Client: The target is a Paenibacillus integron-associated effector binding protein domain-containing protein.

Target sequence: MFKVFQVGEESEFIVAATSEEAVDDHWERIGGNDYYETKDAVPVLPINLDAKAKFEQEDGSYKEQSFRDFIGNDFVYQGPQVICWQE

Starting antibody Fv, numbered sequentially along each chain: VH: QVQLQQSGAELVRPGTSVKMSCKAAGYFSKFSYLGWIKQRPGHGLEWIGDILPSTGKTNYNEKFKVKATLTADTSSVTAYMQLSSLTSEDSAIYYCTRTLQLRIDYWGQGTLVTVSA VL: DIVMTQSPSSLAMSVGQKVTLSCKSSQSVYVELYDGYNVAWYQQKPGQSPKMLVYFATFRASGVPDRFIGSGSGTDFTLTISSVQAEDLADYFCQQGAKLPPTFGAGTKLELK

Folding the sequences together gives this model.
């Protein structure tokens, strides 16, 4: 179905079917060759959906939850997209 | 492509200090640390510490906390390392590095420090 | 500090042979966020700076030939060179980045017969 990948030096978290699709999505949005010699140079790591992280809420507070819970059970995958960033 | 350009070799006397530099060229995320690694023949590689140039935040290996002082210039993305109270054990090649999640994806050319009586 | 133990300390091989280098950590190098092991492998050719070959145990760095294969889990990690080439003459270091301070193995010197 889909996975989550941490992509690039800007640390985007992207839902995608494969790491290649996540990298392609990142590459197209950042202007690729301006930052990396080739797509192979783009750092990418798959994310454990059950890992806990602190996600910023609308009121500025942080909630510790999994990426799975953050995405939610009603999420409909329709191709690669950024779901959050690491700041 | 990231390039790390380090300052030239140093020949110094024991008991003195030396300050070396590392200038980053190319794209650097505001989350990217510039780090320092010591290499001596027969002693392998030792992580000294790193600095986040955007904020000046430092992390030190406790072993080097007194020996090394890390600073940075955010406008030019330049890191500096000063080594104090030099002894022969400080004779080494010192690499500037870029780290991402505590792995090193770029290395500078190294700065040779020779401490000689 | 996490101790990284490499073996062998040196190895002589002929071009085309398969080489397996070992690295063992004294503690877990598992990182829950990635469900993976933060172990990197570096190549240092004579007179040159190190270059990253593998990160997070199994991911090949950009521009690294397919013959370099990282593997392992738990505390036991390997770097395999499936068919050694003449340009692979170098020192090879493993490194953990799971816990501060990052630490390196003592290295394996690869020589060609």
């Amino acid at each position: 179905m889909f996975k989550v990948f941490q992509v690039g030096e800007e640390s985007e978290f992207i839902v995608a079917a494969t790491s290649e699709e996540a990298v392609d999505d990142h590459w197209e949005r950042i202007g690729g060759n301006d930052y990396y010699e080739t797509k192979d140079a783009v750092p990418v790591l798959p994310i454990n959906l059950d890992a806990k992280a602190k996600f910023e809420q609308e009121d500025g507070s942080y909630k510790e939850q999994s990426f799975r819970d953050f995405i939610g059970n009603d999420f409909v995958y329709q191709g690669p997209q950024v779901i959050c960033w690491q700041e | 492509q990231v390039q790390l350009q380090q300052s030239g070799a140093e020949l110094v006397r024991p008991g003195t200090s030396v300050k070396m530099s590392c200038k980053a060229a190319g794209y650097f995320s505001k989350f990217s640390y510039l780090g320092w690694i010591k290499q001596r023949p027969g002693h392998g590689l030792e992580w000294i510490g790193d600095i986040l140039p955007s904020t000046g935040k430092t992390n030190y290996n406790e072993k080097f906390k007194v020996k090394a002082t890390l600073t940075a210039d955010t406008s030019s993305v330049t890191a500096y390392m000063q080594l104090s109270s030099l002894t022969s054990e400080d004779s080494a090649i010192y690499y500037c590095t870029r780290t991402l999640q505590l792995r090193i994806d770029y290395w500078g050319q190294g700065t040779l420090v020779t401490v000689s009586a | 500090d996490i101790v990284m133990t490499q073996s062998p300390s040196s190895l002589a091989m002929s071009v085309g042979q398969k080489v397996t280098l070992s690295c063992k950590s004294s503690q877990s190098v598992y990182v829950e966020l990635y469900d993976g092991y933060n172990v990197a492998w570096y190549q240092q050719k004579p007179g040159q700076s190190p270059k990253m070959l593998v990160y997070f145990a199994t991911f090949r760095a950009s521009g690294v030939p397919d013959r370099f294969i990282g593997s392992g889990s738990g505390t036991d990690f390997t770097l395999t060179i499936s068919s050694v080439q003449a340009e692979d003459l170098a020192d090879y270091f493993c490194q953990q980045g799971a816990k501060l301070p990052p630490t390196f193995g003592a290295g394996t010197k690869l020589e060609l017969k």

Consultant: Every structure and binding outcome here is computed rather than measured.

Client: Can you tell me whether VH S29H damages the interface?

Consultant: Yes, predicted binding suffers. S29 in CDR-H1 rests against target E9, whereas histidine yields no reliable pose. Its ring may be too bulky there.

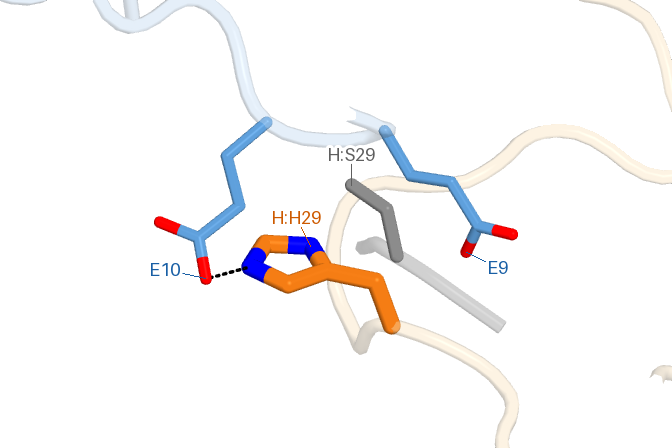
VH S29H near target E9 and E10, with the old side chain gray, the new one orange and target residues blue. These views use one predicted model apiece and draw its polar contacts as dashes; the text counts only contacts that most of the models share.

Client: Is VL E32K likely to make the binder stickier?

Consultant: No, likely less sticky. E32 in CDR-L1 touches target A51 and hydrogen-bonds to N48 through the backbone. Lysine could keep that bond, yet the pose becomes uncertain, perhaps because of the reversed charge.

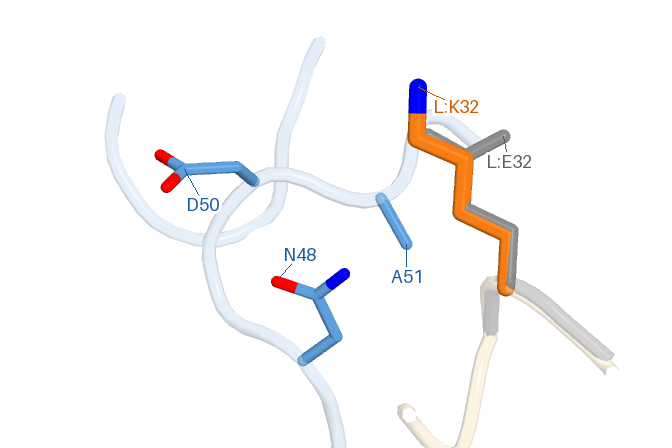
VL E32K with target N48, D50 and A51.

Client: Hypothetically, would VL F59K make binding worse or better?

Consultant: Worse, by prediction. F59 in CDR-L2 lies on target L45 and P46. Lysine gives no dependable pose, and its charge probably suits that nonpolar patch poorly.

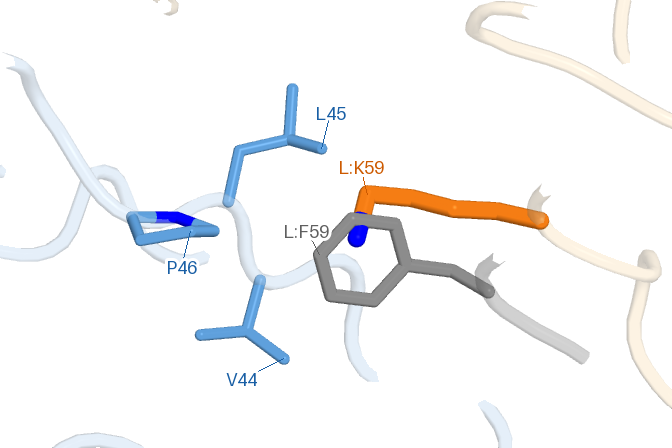
VL F59K with target V44, L45 and P46.

Client: Does VH F28M weaken or strengthen binding?

Consultant: It weakens predicted binding, leaving the pose unresolved. F28 in CDR-H1 only grazes target E9, so the contacts don't explain the loss.

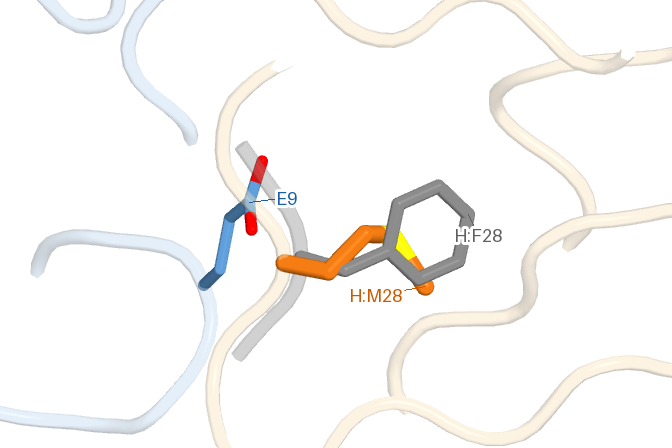
VH F28M beside target E9.

Client: Is VH F31E + VH R103T expected to enhance or reduce affinity?

Consultant: It is expected to enhance it, and the pair becomes the parent, the design that further mutations build on. F31 in CDR-H1 leans on target E87, while R103 in CDR-H3 brushes P43 and L45. Neither replacement makes a steady contact, but VH L100 now meets target E9. The loops may settle differently, though neither mutation can be credited alone.

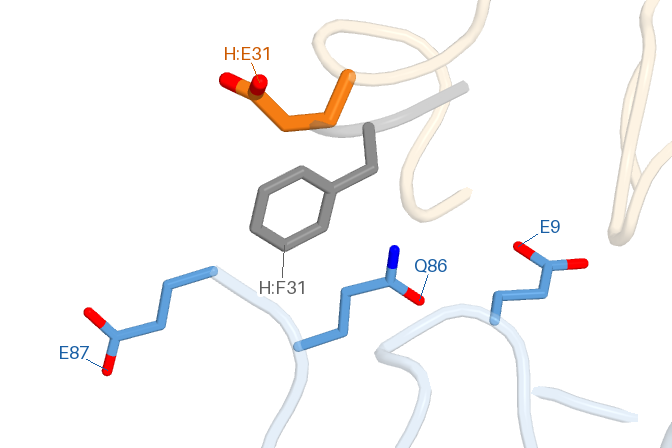
VH F31E with target E9, Q86 and E87.

Client: Does VH F28V + VL F56T damage the interface?

Consultant: Yes, predicted binding suffers badly, with no reliable pose. In this parent, F28 sits against target E9, E10 and Y35, and F56 in CDR-L2 covers L45. Both rings give way to small side chains, so either loss could be responsible.

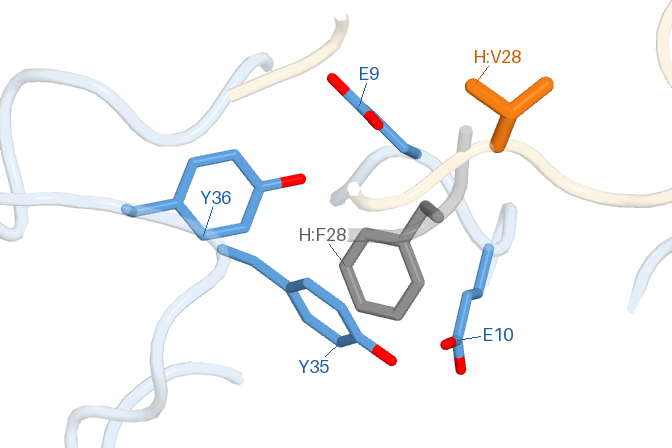
VH F28V with target E9, E10, Y35 and Y36.

Client: Is VH Y27S likely to make it stickier?

Consultant: No, likely less sticky. Y27 in CDR-H1 rests on target Y35, while serine only skims D34 and Y35. VH L100 also loses target E9. Serine seems too short to replace the ring.

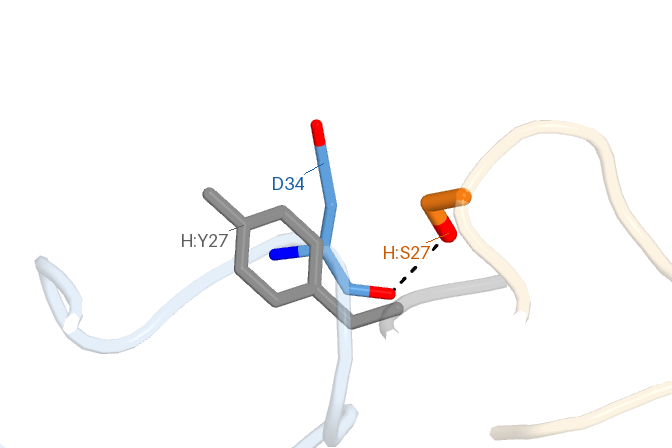
VH Y27S near target D34, with the old binder overlaid on the new pose.

Client: Would VH Y27H make binding worse or better?

Consultant: Neither, by prediction, so the parent stays. Histidine keeps the packing on target Y35, and VH Q101 gains a hydrogen bond to target S11. Set beside serine, this suggests that a ring is what counts here.

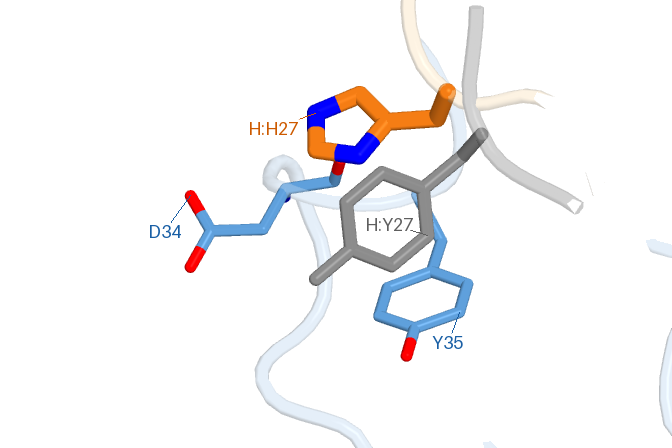
VH Y27H with target D34 and Y35.

Client: Does VL L33F weaken or strengthen binding?

Consultant: It strengthens predicted binding and joins the parent. Phenylalanine keeps this CDR-L1 leucine's contacts with target I47 and F67 and its backbone-to-backbone hydrogen bond with N48, then adds A51. The larger ring probably fills that nonpolar site better. Elsewhere, VH Y27 gains packing and a hydrogen bond with target E10, and VH S29 bonds to the backbone of E9.

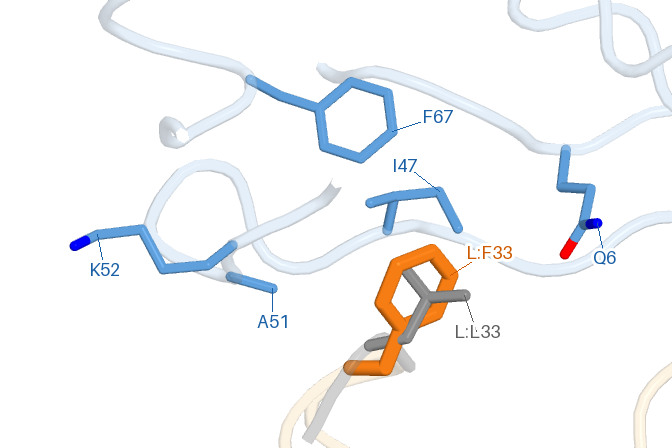
VL L33F with target Q6, I47, A51, K52 and F67.

Client: Is VH L100I + VL Y55D expected to raise or lower affinity?

Consultant: It is expected to lower it sharply, and no clear pose emerges. L100 in CDR-H3 touches target E9. Framework residue Y55 packs against target L45 and hydrogen-bonds to the V44 backbone. A short, charged aspartate seems ill suited to that job, but the isoleucine may contribute too.

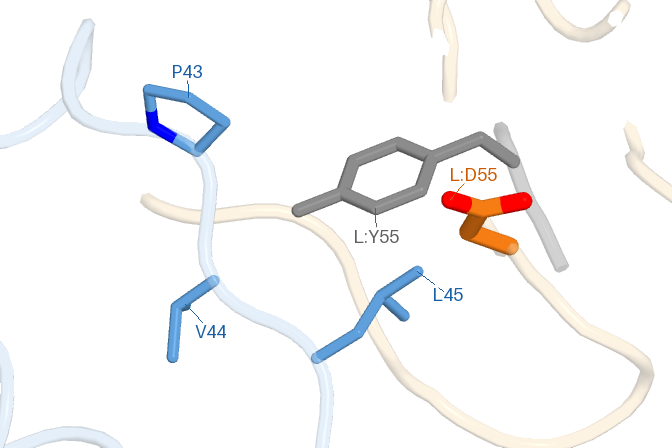
VL Y55D with target P43, V44 and L45.

Client: Can you tell me whether VH S29K harms the interface?

Consultant: Yes, binding likely suffers. Serine touches target E9 and bonds to its backbone, while lysine finds no lasting contact despite the acidic neighbours. VH Y27 also loses packing on target E10, and VH E31 on Q86. Together with histidine, this suggests that small size matters more than charge here.

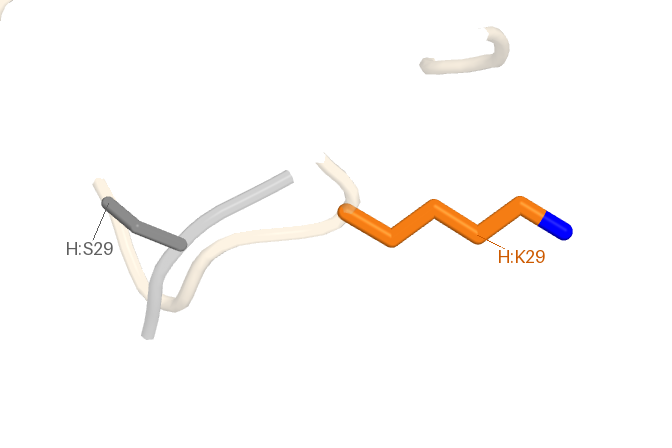
VH S29K, with the old binder overlaid on the new pose.

Client: Is VL Y34F likely to make the binder stickier?

Consultant: No, likely far less sticky, with no trustworthy pose. Y34 in CDR-L1 nestles against target Q6, L45 and I47 and hydrogen-bonds to Q6. Phenylalanine lacks only the hydroxyl, which points to that bond as an anchor.

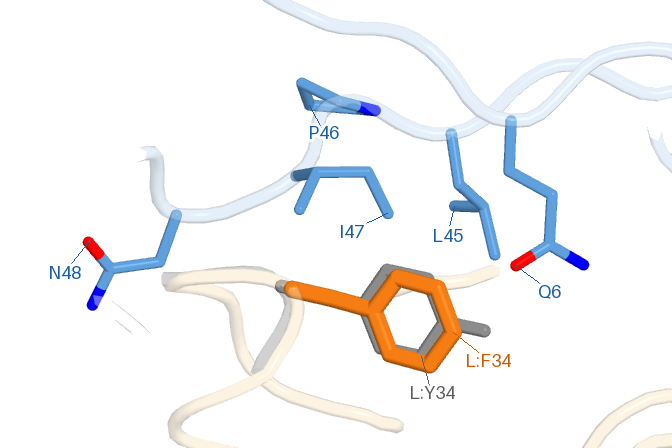
VL Y34F with target Q6, L45, P46, I47 and N48.

Client: Hypothetically, would VL S62G make binding worse or better?

Consultant: Better, by prediction, and it is carried forward. S62 in CDR-L2 presses on target A41, whereas glycine just brushes D40 and A41. VH Q101 gains a hydrogen bond to target S11. Removing the side chain may let the loop sit more comfortably against the target.

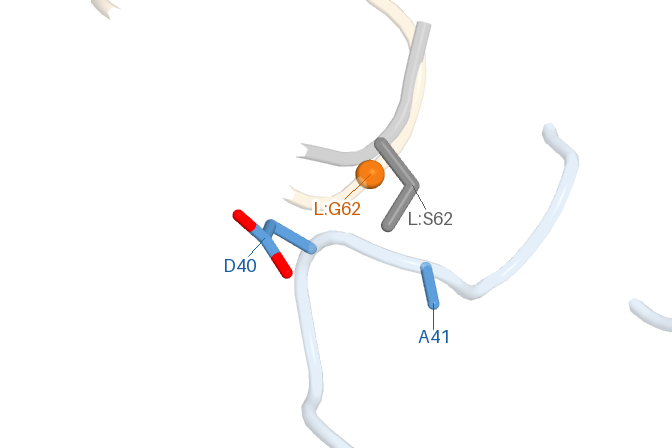
VL S62G with target D40 and A41.

Client: Does VL Y55H weaken or strengthen binding?

Consultant: It weakens predicted binding. Histidine still touches target L45 but loses the hydrogen bond to the V44 backbone, probably for lack of reach. VH L100 shifts from target E9 to P43, and VH Q101 loses Q6 and S11. New packing of VH R98 on target E9 and VL F33 on target F13 apparently doesn't compensate.

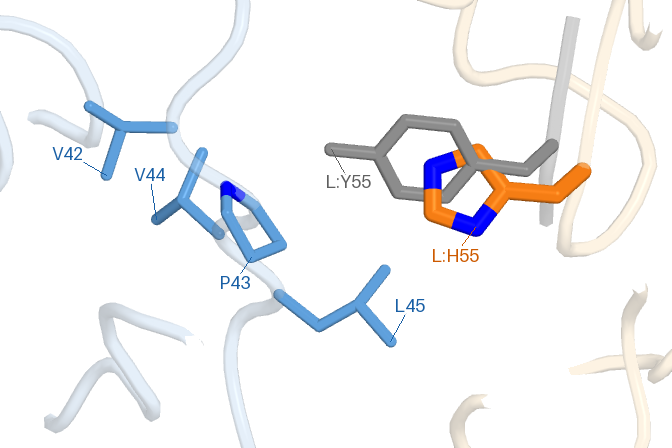
VL Y55H with target V42, P43, V44 and L45.

Client: Is VL E32D expected to enhance or reduce affinity?

Consultant: It is expected to do neither, so the parent keeps E32. Aspartate retains the backbone hydrogen bond to target N48 and adds another bond to that residue, without a clear gain. Given the lysine result, charge may matter more than length.

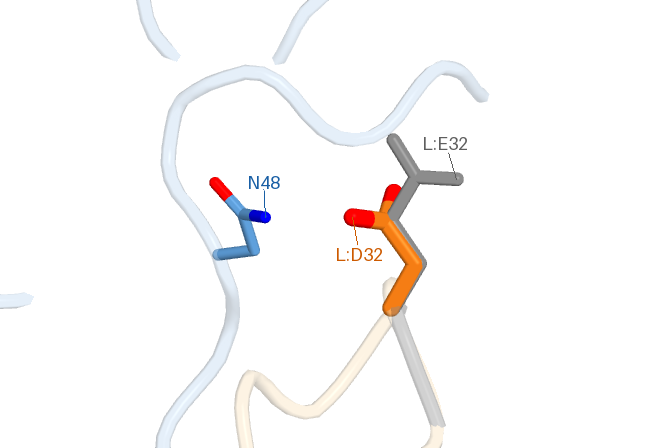
VL E32D beside target N48.

Client: Does VH F28I damage the interface?

Consultant: No, binding likely holds, and the parent is unchanged. F28 has no steady target contact in this parent. Isoleucine grazes target E9, and VH S29 gains a backbone hydrogen bond to it. The methionine and valine steps used other parents, so the contrast gives no simple rule.

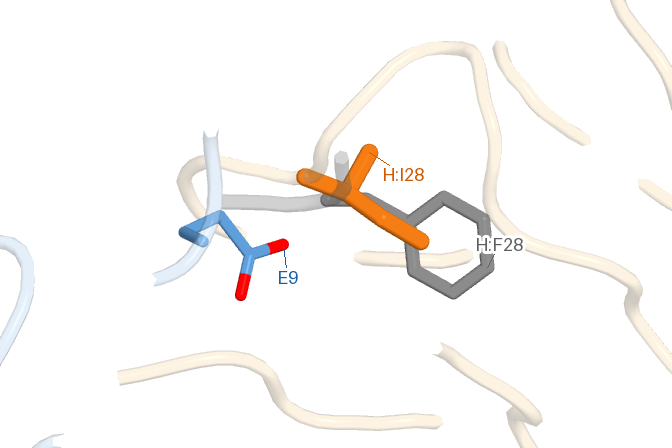
VH F28I beside target E9.

Client: Is VL G62Q likely to make it stickier?

Consultant: No, likely much less sticky. Where glycine skims target D40 and A41, glutamine packs against A41. Although VL F33 gains target F13, VL G63 loses its backbone hydrogen bond to target D40, and VL F59 loses V44. The longer side chain probably pushes the loop away, consistent with glycine outdoing serine.

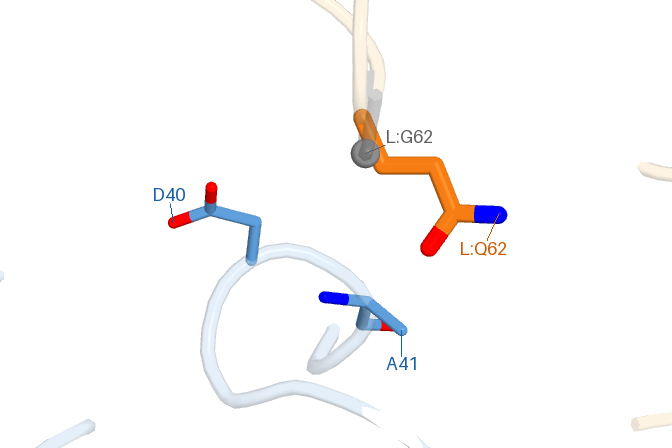
VL G62Q with target D40 and A41.

Client: Which design comes out best overall?

Consultant: The one carrying VH F31E + VH R103T + VL L33F + VL S62G. It is predicted to bind far better than the start, with moderate confidence in the modelled interface.

Its sequence: VH: QVQLQQSGAELVRPGTSVKMSCKAAGYFSKESYLGWIKQRPGHGLEWIGDILPSTGKTNYNEKFKVKATLTADTSSVTAYMQLSSLTSEDSAIYYCTRTLQLTIDYWGQGTLVTVSA VL: DIVMTQSPSSLAMSVGQKVTLSCKSSQSVYVEFYDGYNVAWYQQKPGQSPKMLVYFATFRAGGVPDRFIGSGSGTDFTLTISSVQAEDLADYFCQQGAKLPPTFGAGTKLELK

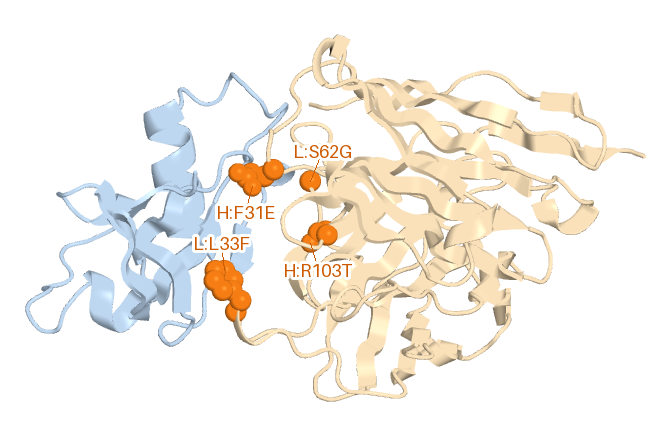
The final complex, with the target pale blue, the binder pale orange and side chains that differ from the start as orange spheres.

Client: What does this target want from a binder?

Consultant: The predictions favor aromatic VL side chains along the target stretch from V44 to N48. F33 fits against target I47, A51 and F67, while F56 and F59 cover L45. Tyrosine is preferred at VL 34 and 55, probably because each combines packing with a hydrogen bond, to target Q6 and the V44 backbone respectively. Either acidic residue suits VL 32, and glycine does best at VL 62, beside target D40 and A41.

On VH, they favor a ring at 27 against target Y35 and a small serine at 29 beside E9. In the final model, VH R98 forms a salt bridge with target E9, and VH Q101 bonds to S11, though no step tests either. VH E31 and T103 are supported only as a pair.

The predictions argue against bulk at VH 29 or VL 62, lysine at VL 32 or 59, and trimming the aromatic side chains that hold the target, even by a hydroxyl at VL 34.